# Side-chain substitutions in a minibinder against a sugar fermentation stimulation protein homolog

The target is the sugar fermentation stimulation protein homolog from Desulfurobacteriaceae.

Target sequence: MRFRSPFKVLDLKEEFGQLTFGTFVERLNRFVVLLLVNGELKKAHLSDTGRLRELLVEGAPLLLAPNPRGKLDYKVVAVKSGGEWVLINTQVHPKIAQGLIEAGCLGFKPKEILREVKRGRSRIDFLIDGDFYLEVKGCNLVKEGVCLFPDAPTERGRKHLEELIRLKREGFRAGVLFLAFRSCFSLRPNAETDSAFAEVFSEAKLSGVDFFAFRLVLKPLSGEVWAVEEIPV

Starting minibinder sequence: NESDELIELLLEALAEMIKERENGEVYGDDYREAIEELAEQIYEMAEDAGNKEALKKVRELARILREYDDDDDDDDN

In silico complex, binder last:
Amino acid sequence: MRFRSPFKVLDLKEEFGQLTFGTFVERLNRFVVLLLVNGELKKAHLSDTGRLRELLVEGAPLLLAPNPRGKLDYKVVAVKSGGEWVLINTQVHPKIAQGLIEAGCLGFKPKEILREVKRGRSRIDFLIDGDFYLEVKGCNLVKEGVCLFPDAPTERGRKHLEELIRLKREGFRAGVLFLAFRSCFSLRPNAETDSAFAEVFSEAKLSGVDFFAFRLVLKPLSGEVWAVEEIPV
Amino acid sequence: NESDELIELLLEALAEMIKERENGEVYGDDYREAIEELAEQIYEMAEDAGNKEALKKVRELARILREYDDDDDDDDN
């Protein structure tokens, strides 16, 4: 069994420094939010590309990181929704993934992990032990308890799957690691939003591309991110 | 002017994201996608606003991004 028990995968205070709570007011733009910190209006950078409509509602608690070199006061890290803190910051995705890989969550203990490896026309997030290419994707879209990827049409995501299929045919190992930031009991391709992606997803599974998904939980006071369970894909 | 102020904030955010990636401090495809989508949005906003200075800035940042990601070129030194 490649996942045994919950463990801490990342410390956000080490990643970002001191974290601050705020209250969501309004989304000024896809990448800029207006919020309150200690009763004062502030602006923060949001690096997640999702629409986040169900998450970013007026009054929602936010977890914020410093942004000391920019005019925006903070970076958004997470939002509280439905009793859970949901990570909405793409900056942490590869570090969480590396922690999962190092812990043996892919079913083996890695000897070497290389980052952002160029292969043909693609840049792949990880190459593990010289023979296992791995892409990482965050997921915070949930419908009826199912994590769905993508949340919008993704030619980019389809092309990455096609490259993983080619790598598999060339004799490499290949996989996708999903980071599930919300409670869900399974993860599936979002065929309603992107049927072409869903078709290539099915082809990748049949070709032997490995799929992994893990549920990540944020403890906002400590800034700890925990891997708590493997999600069926 | 409100549009121009927001464009300037977004340009600073884009430049910071690109710099963090170039320094190796942040990596991964989801972050690279966020950079690309932010750059695209700034371009559209600047074009709609007729903000030629912002258009020049976002084009320069996009060029830097493409140079970093393009391994087909010879190493420069």

All structures and effects on binding described here are computed, and none has been tested by experiment.

## The central loop and its flanking helices

The first variant carries D30E. Binder D30, near the start of helix 2, lies against target T90, forms a salt bridge with K137 and hydrogen-bonds to H93 and the G138 backbone. The resulting binder is predicted to be about as tight as the starting design, which remains the incumbent, the best design so far. E30 keeps the hydrogen bonds but loses the salt bridge, suggesting that the site accommodates a longer acid without that pairing.

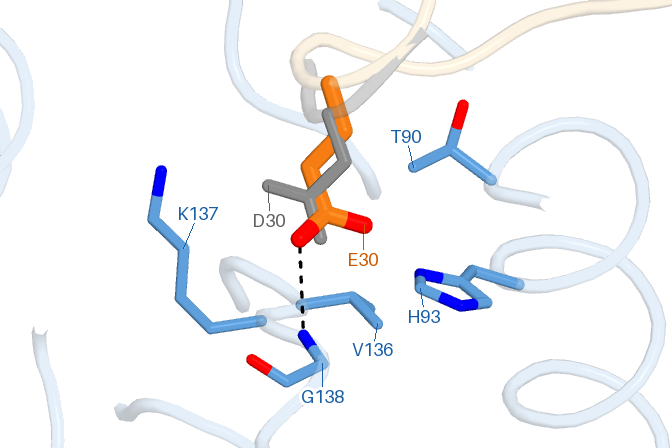
D30E beside target T90, H93, K137 and G138, with the old side chain in gray, the new one in orange and target residues in blue. These views use one predicted model apiece and draw its polar contacts as dashes; some don't hold up in repeat predictions, and the text doesn't count them.

D30S alters the same position and comes with Y31L, which replaces a ring resting on target T90 and Q91. With both in place, the binder is predicted to underperform the incumbent by a wide margin. No reliable bound arrangement emerges. Serine may be too short to reach the partners of aspartate, but its effect cannot be separated from the loss of the ring.

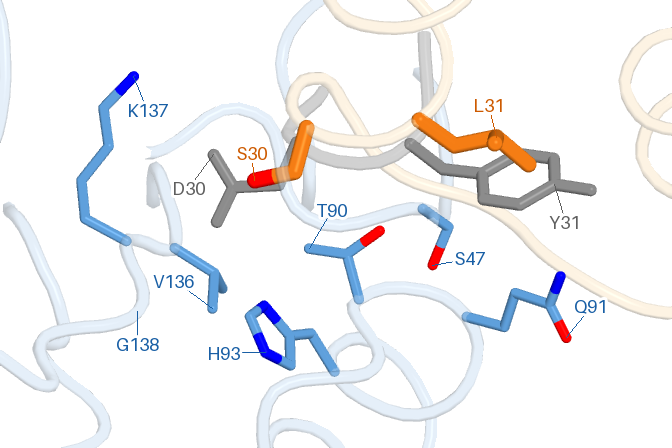
D30S and Y31L with target T90, Q91, H93 and K137.

Y27S and Y31H replace two binder tyrosines. Y27, in the loop, lies across target P94, K95, R115, E116 and F126 and hydrogen-bonds to Q98, while Y31 meets T90 and Q91. Under these substitutions, modelled binding is essentially unaffected, and neither is kept. S27 touches target E116 and hydrogen-bonds to R115, and H31 retains its neighbours while hydrogen-bonding to T90. These polar contacts may offset the lost packing.

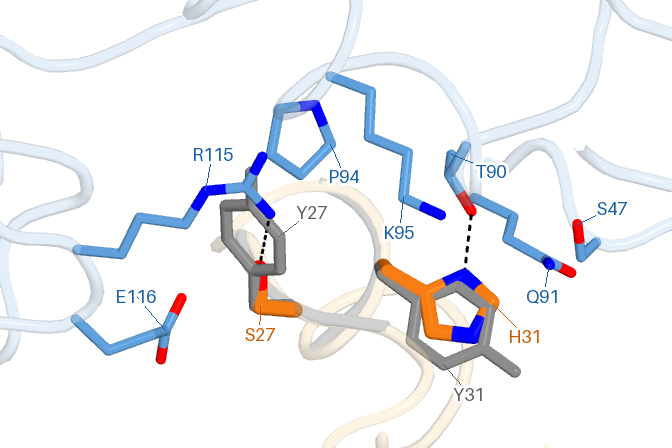
Y27S and Y31H with target T90, Q91, P94, R115 and E116.

M17V shortens a helix 1 side chain that contacts target H45, and V26A trims a loop residue touching target Q91. Predicted binding after this pair is greatly reduced. The binder cannot be placed on the target with confidence. Lost nonpolar bulk, or the poor fit of a β-branched valine in a helix, could be responsible, although neither substitution is tested alone.

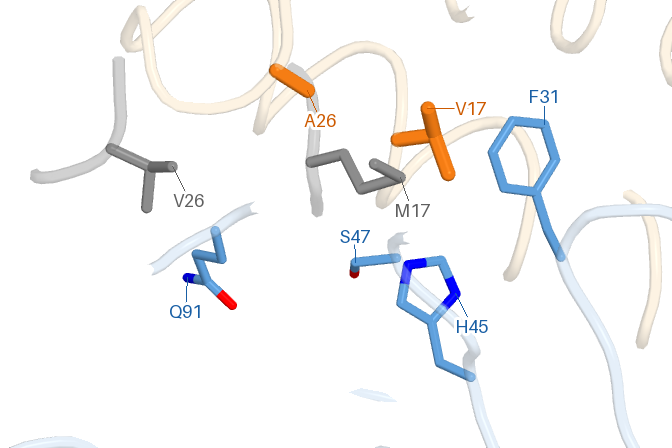
M17V and V26A with target F31, H45, S47 and Q91.

## The target-facing sides of helices 1 and 2

L9I changes a leucine lying against target K71 and L72, and E37P removes a glutamate that pairs with target R30 and touches T49. In the prediction, this variant falls far short of the incumbent. I9 retains only target L72, P37 merely grazes R30 and F31, and binder L6 and A13 lose contact with target V32 and H45, respectively. Proline plausibly distorts helix 2, though isoleucine may share the blame.

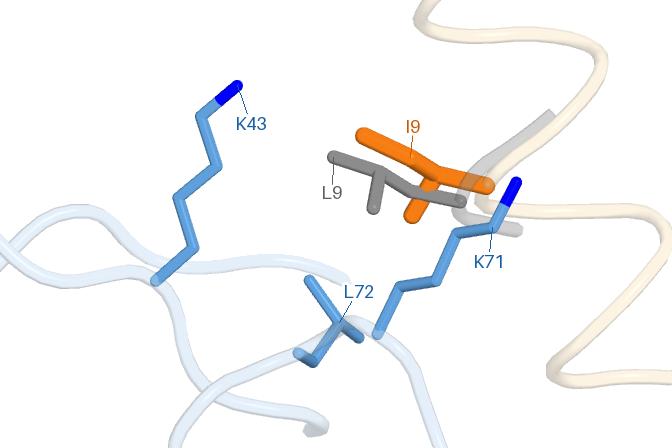
L9I with target K43, K71 and L72.

E20R reverses a charge that pairs with target K75, while D30Q neutralizes the acid beside target H93 and K137. The computed result is a large loss of binding relative to the incumbent. The model settles on no dependable complex. Both substitutions remove an acid facing a lysine, and arginine could add repulsion, so either might account for the loss.

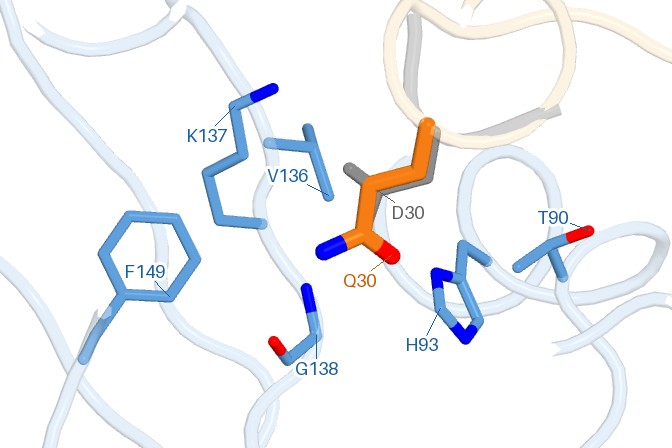
D30Q, with the variant laid onto the earlier design's pose, beside target T90, H93, K137 and G138.

E37K reverses the charge of the binder residue that meets target R30 and T49. The resulting binder is expected to hold the target about as tightly as the incumbent, which stays. K37 rests against both residues despite the like charge of R30. The original salt bridge therefore seems dispensable, and its removal is unlikely to explain the earlier result with proline.

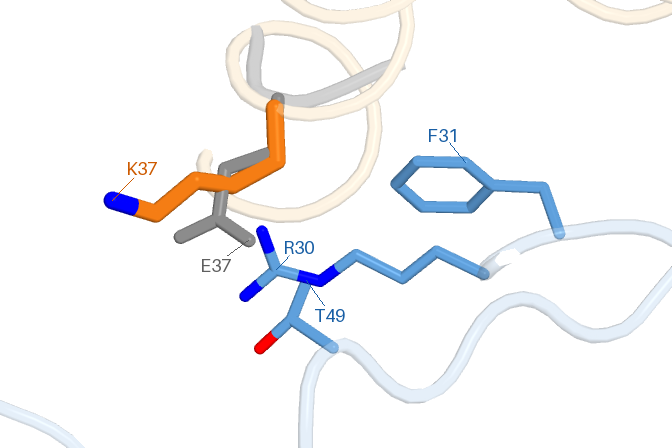
E37K with target R30, F31 and T49.

E12A removes a salt bridge to target K71 and a hydrogen bond to its backbone, and L38R puts a charge where leucine meets target F31. With both in place, the binder is predicted to perform far below the incumbent. A12 still touches K71. R38 hydrogen-bonds to the target backbone at R30, L46 and D48 but approaches the positive R27. Some contacts form elsewhere, while binder L6, A13 and Y27 lose packing. Arginine may suit this nonpolar contact poorly, though E12A could also contribute.

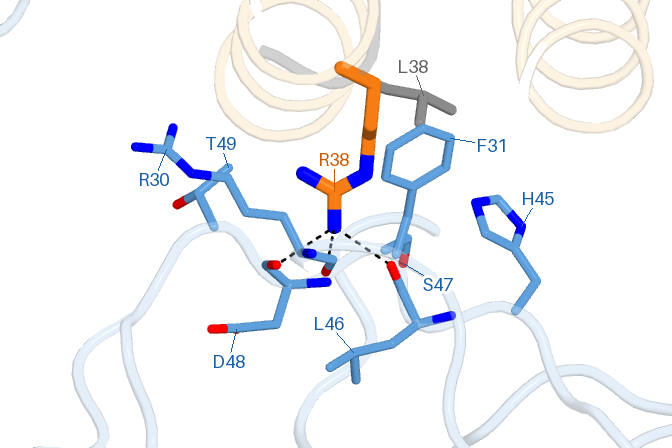
L38R with target R30, F31, L46, S47 and D48.

## Around target K137, R123 and E116

D30E returns alongside D69N, which neutralizes a helix 3 aspartate paired with target R123. Under this combination, predicted binding is about the same, and the incumbent stands. E30 again hydrogen-bonds to target H93 and the G138 backbone, whereas N69 scarcely reaches R123. The helix 3 salt bridge appears to contribute little.

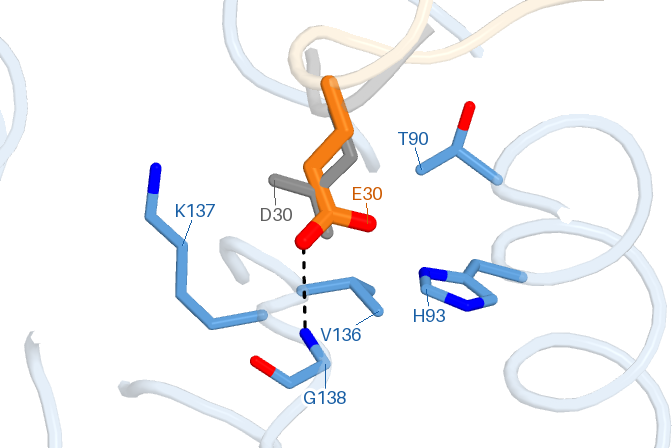
D30E with target T90, H93, K137 and G138.

D30T replaces the acid engaging target H93, K137 and G138, and D72Q alters a helix 4 residue that only brushes target K118. Modelled binding after these substitutions is reduced. T30 keeps only the contact with target T90, Q72 has no persistent partner, and binder D29 and D69 lose their salt bridges to target K137 and R123. Since D72 is peripheral, the missing carboxylate at position 30 is the likelier cause, though it is not isolated.

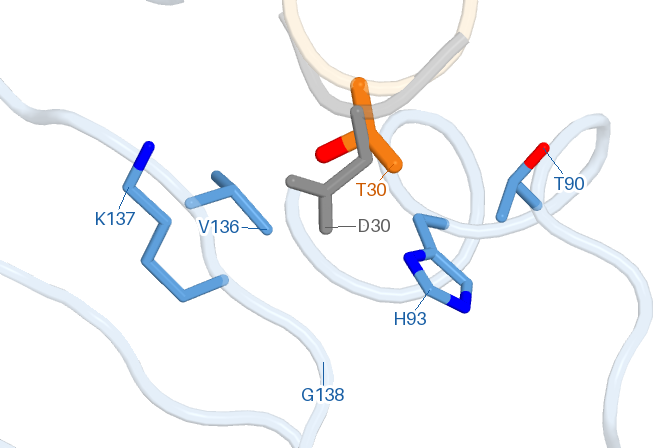
D30T with target T90, H93, K137 and G138.

R21Y replaces a helix 1 arginine that forms a salt bridge with target E116 but lies near the positive R123. This variant outperforms the incumbent in predicted binding and takes its place. Y21 lies against E116 and hydrogen-bonds to it, while binder R32 loses its salt bridge to E116 and its packing against R123. Tyrosine probably helps by retaining a polar link to the target acid while relieving repulsion from the nearby arginine.

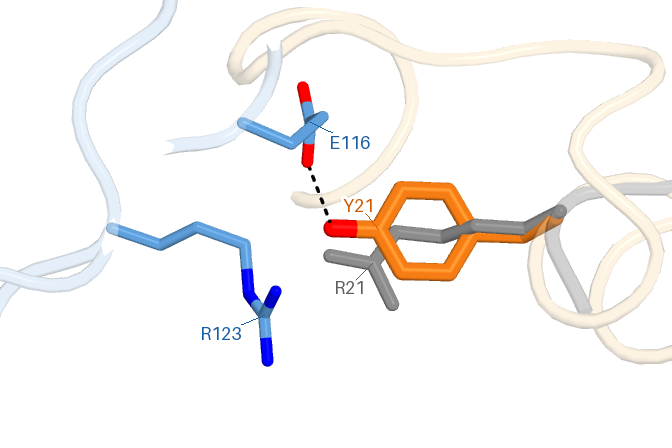
R21Y with target E116 and R123.

On the R21Y background, D29S is combined with D30E. Binder D29 pairs with target K137 and R156 and hydrogen-bonds to H160, but sits near the negative E135; D30 holds its original contacts around target H93. The computed result is parity with the incumbent, so the pair is not adopted. S29 keeps a backbone hydrogen bond to target D125 and adds side-chain bonds to D125 and E135. E30 loses the K137 salt bridge, while binder E37 and E40 pair with target R156. These gains and losses may cancel.

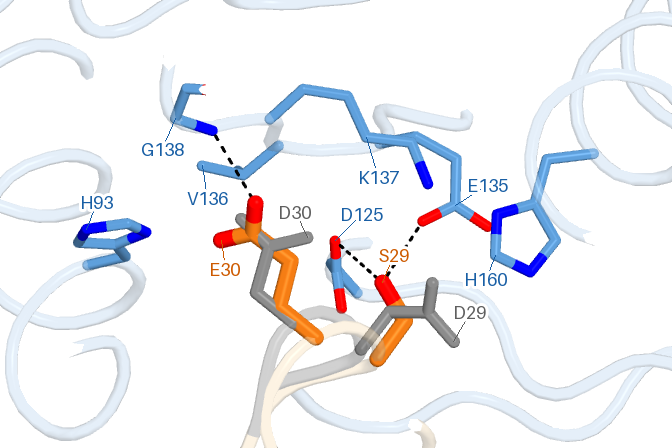
D29S and D30E with target H93, D125, E135, K137 and H160.

D29S is next paired with E12D, which shortens an acid that touches target G70 and K71 and hydrogen-bonds to the K71 backbone. The resulting binder is predicted to be tighter than the incumbent, and both substitutions are carried forward. D12 preserves those contacts, S29 again bonds to target D125 and E135, and binder E36 gains packing against target R156. Exchanging repulsion near E135 for a hydrogen bond may pay off when D30 is intact, but the shorter acid at position 12 could also matter.

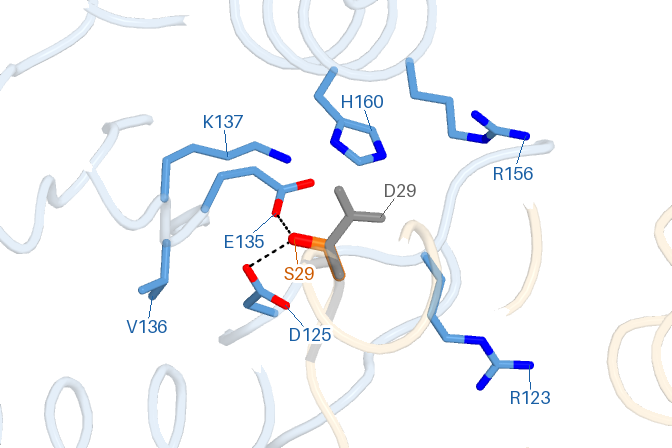
D29S with target D125, E135, K137, R156 and H160.

## The acidic tail and the loop

D74N removes a charge from binder helix 4, at a position with no lasting target contact. With it in place, the binder roughly matches the incumbent in the prediction, and the substitution is set aside. N74 is likewise unengaged, consistent with a position outside the interface.

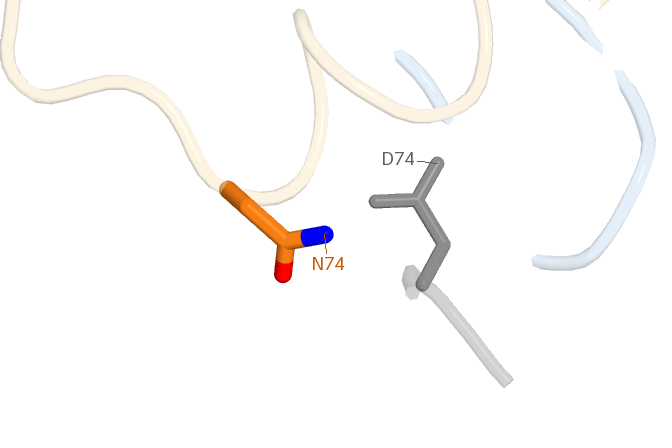
D74N, with the old binder laid onto the new pose and no target residue close enough to be drawn.

Y27I replaces the loop tyrosine that spans target P94, K95, R115, E116 and F126 and bonds to Q98. Under this substitution, expected binding is largely unaffected, and tyrosine is retained. I27 contacts only target P94, R115 and E116. Together with the earlier serine variant, this suggests that the ring matters less than its broad footprint implies.

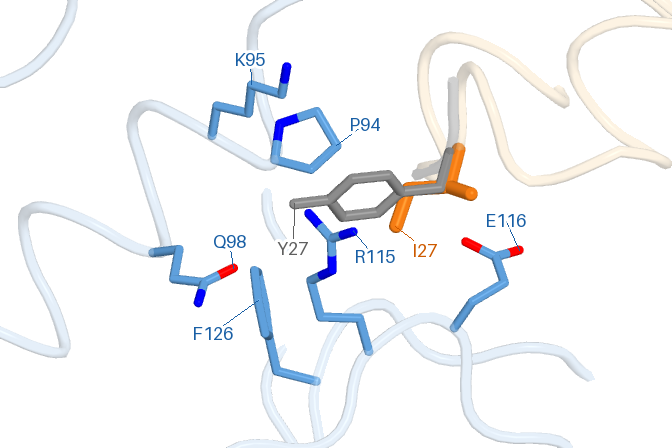
Y27I with target P94, K95, Q98, R115, E116 and F126.

## Helix 2 beside target R30 and T49

A34E enlarges a residue that makes only glancing contact with target F31, S47, T49 and T90. Predicted binding afterwards is essentially unchanged, leaving the incumbent in place. E34 pairs with target R30, hydrogen-bonds to the D48 backbone and fits against S47, T49 and T90. However, binder L10 loses contact with target N29 and V32, as does binder E37 with target T49, which may offset the new interactions.

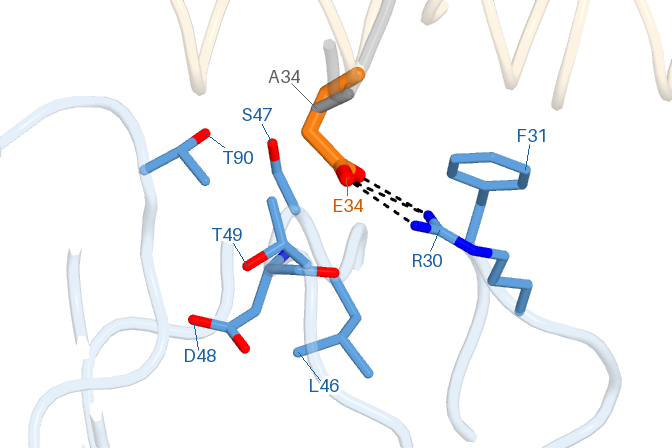
A34E with target R30, S47, D48, T49 and T90.

E37D shortens an acid that now pairs with target R30 and R156 and touches T49, while Y68H changes a helix 3 residue at the fringe of target R123. The variant's modelled binding parallels that of the incumbent, and neither substitution is kept. D37 maintains the salt bridges and H68 has no stable target contact. Binder E36 loses packing against target R156, and binder D69 its backbone bond to target K118. Either acid length seems adequate at position 37.

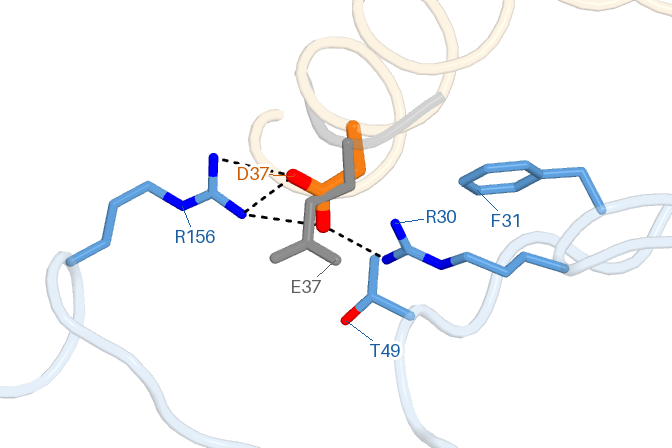
E37D with target R30, F31, T49 and R156.

## The interface as a whole

The best design overall carries E12D, R21Y and D29S. It is predicted to bind better than the starting design, and its interface is modelled with confidence.

Final sequence: NESDELIELLLDALAEMIKEYENGEVYGSDYREAIEELAEQIYEMAEDAGNKEALKKVRELARILREYDDDDDDDDN

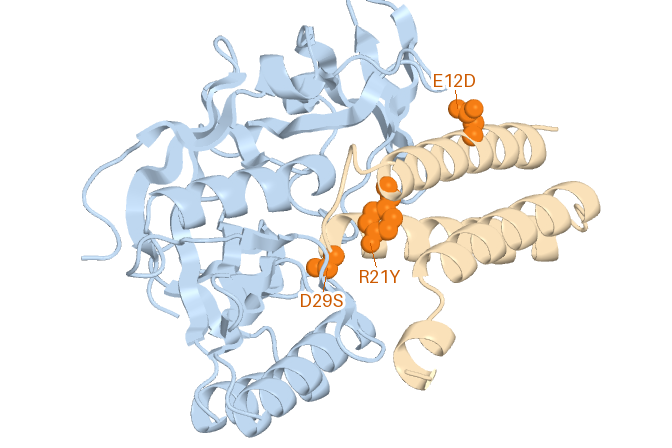
The whole final complex, with the target in pale blue, the binder in pale orange and the side chains that differ from the start as orange spheres.

The predictions favor an acid at binder position 30, facing target H93, K137 and G138. Aspartate and glutamate both serve, whereas every variant with a neutral residue there fares worse, always in company with another substitution. Where the target mixes charges, they favor neutral hydrogen-bonding side chains: tyrosine at 21, between target E116 and R123, and serine at 29, beside target D125 and E135, the latter in combination with binder D12 and D30.

They also favor preserving the nonpolar binder residues L9, M17, V26 and L38, against target L72, H45, Q91 and F31, respectively, along with acids at 12 and 20 near target K71 and K75 and a ring at 31. The evidence for these comes from paired substitutions. Binder positions 27, 34, 37, 68, 69 and 74 allow more freedom, and extra contacts do not necessarily improve predicted binding. The changes to avoid are those found in the variants with the largest computed losses: proline within helix 2, arginine facing target F31 or K75, smaller side chains at 17 and 26 together, and removal of the carboxylate at position 30.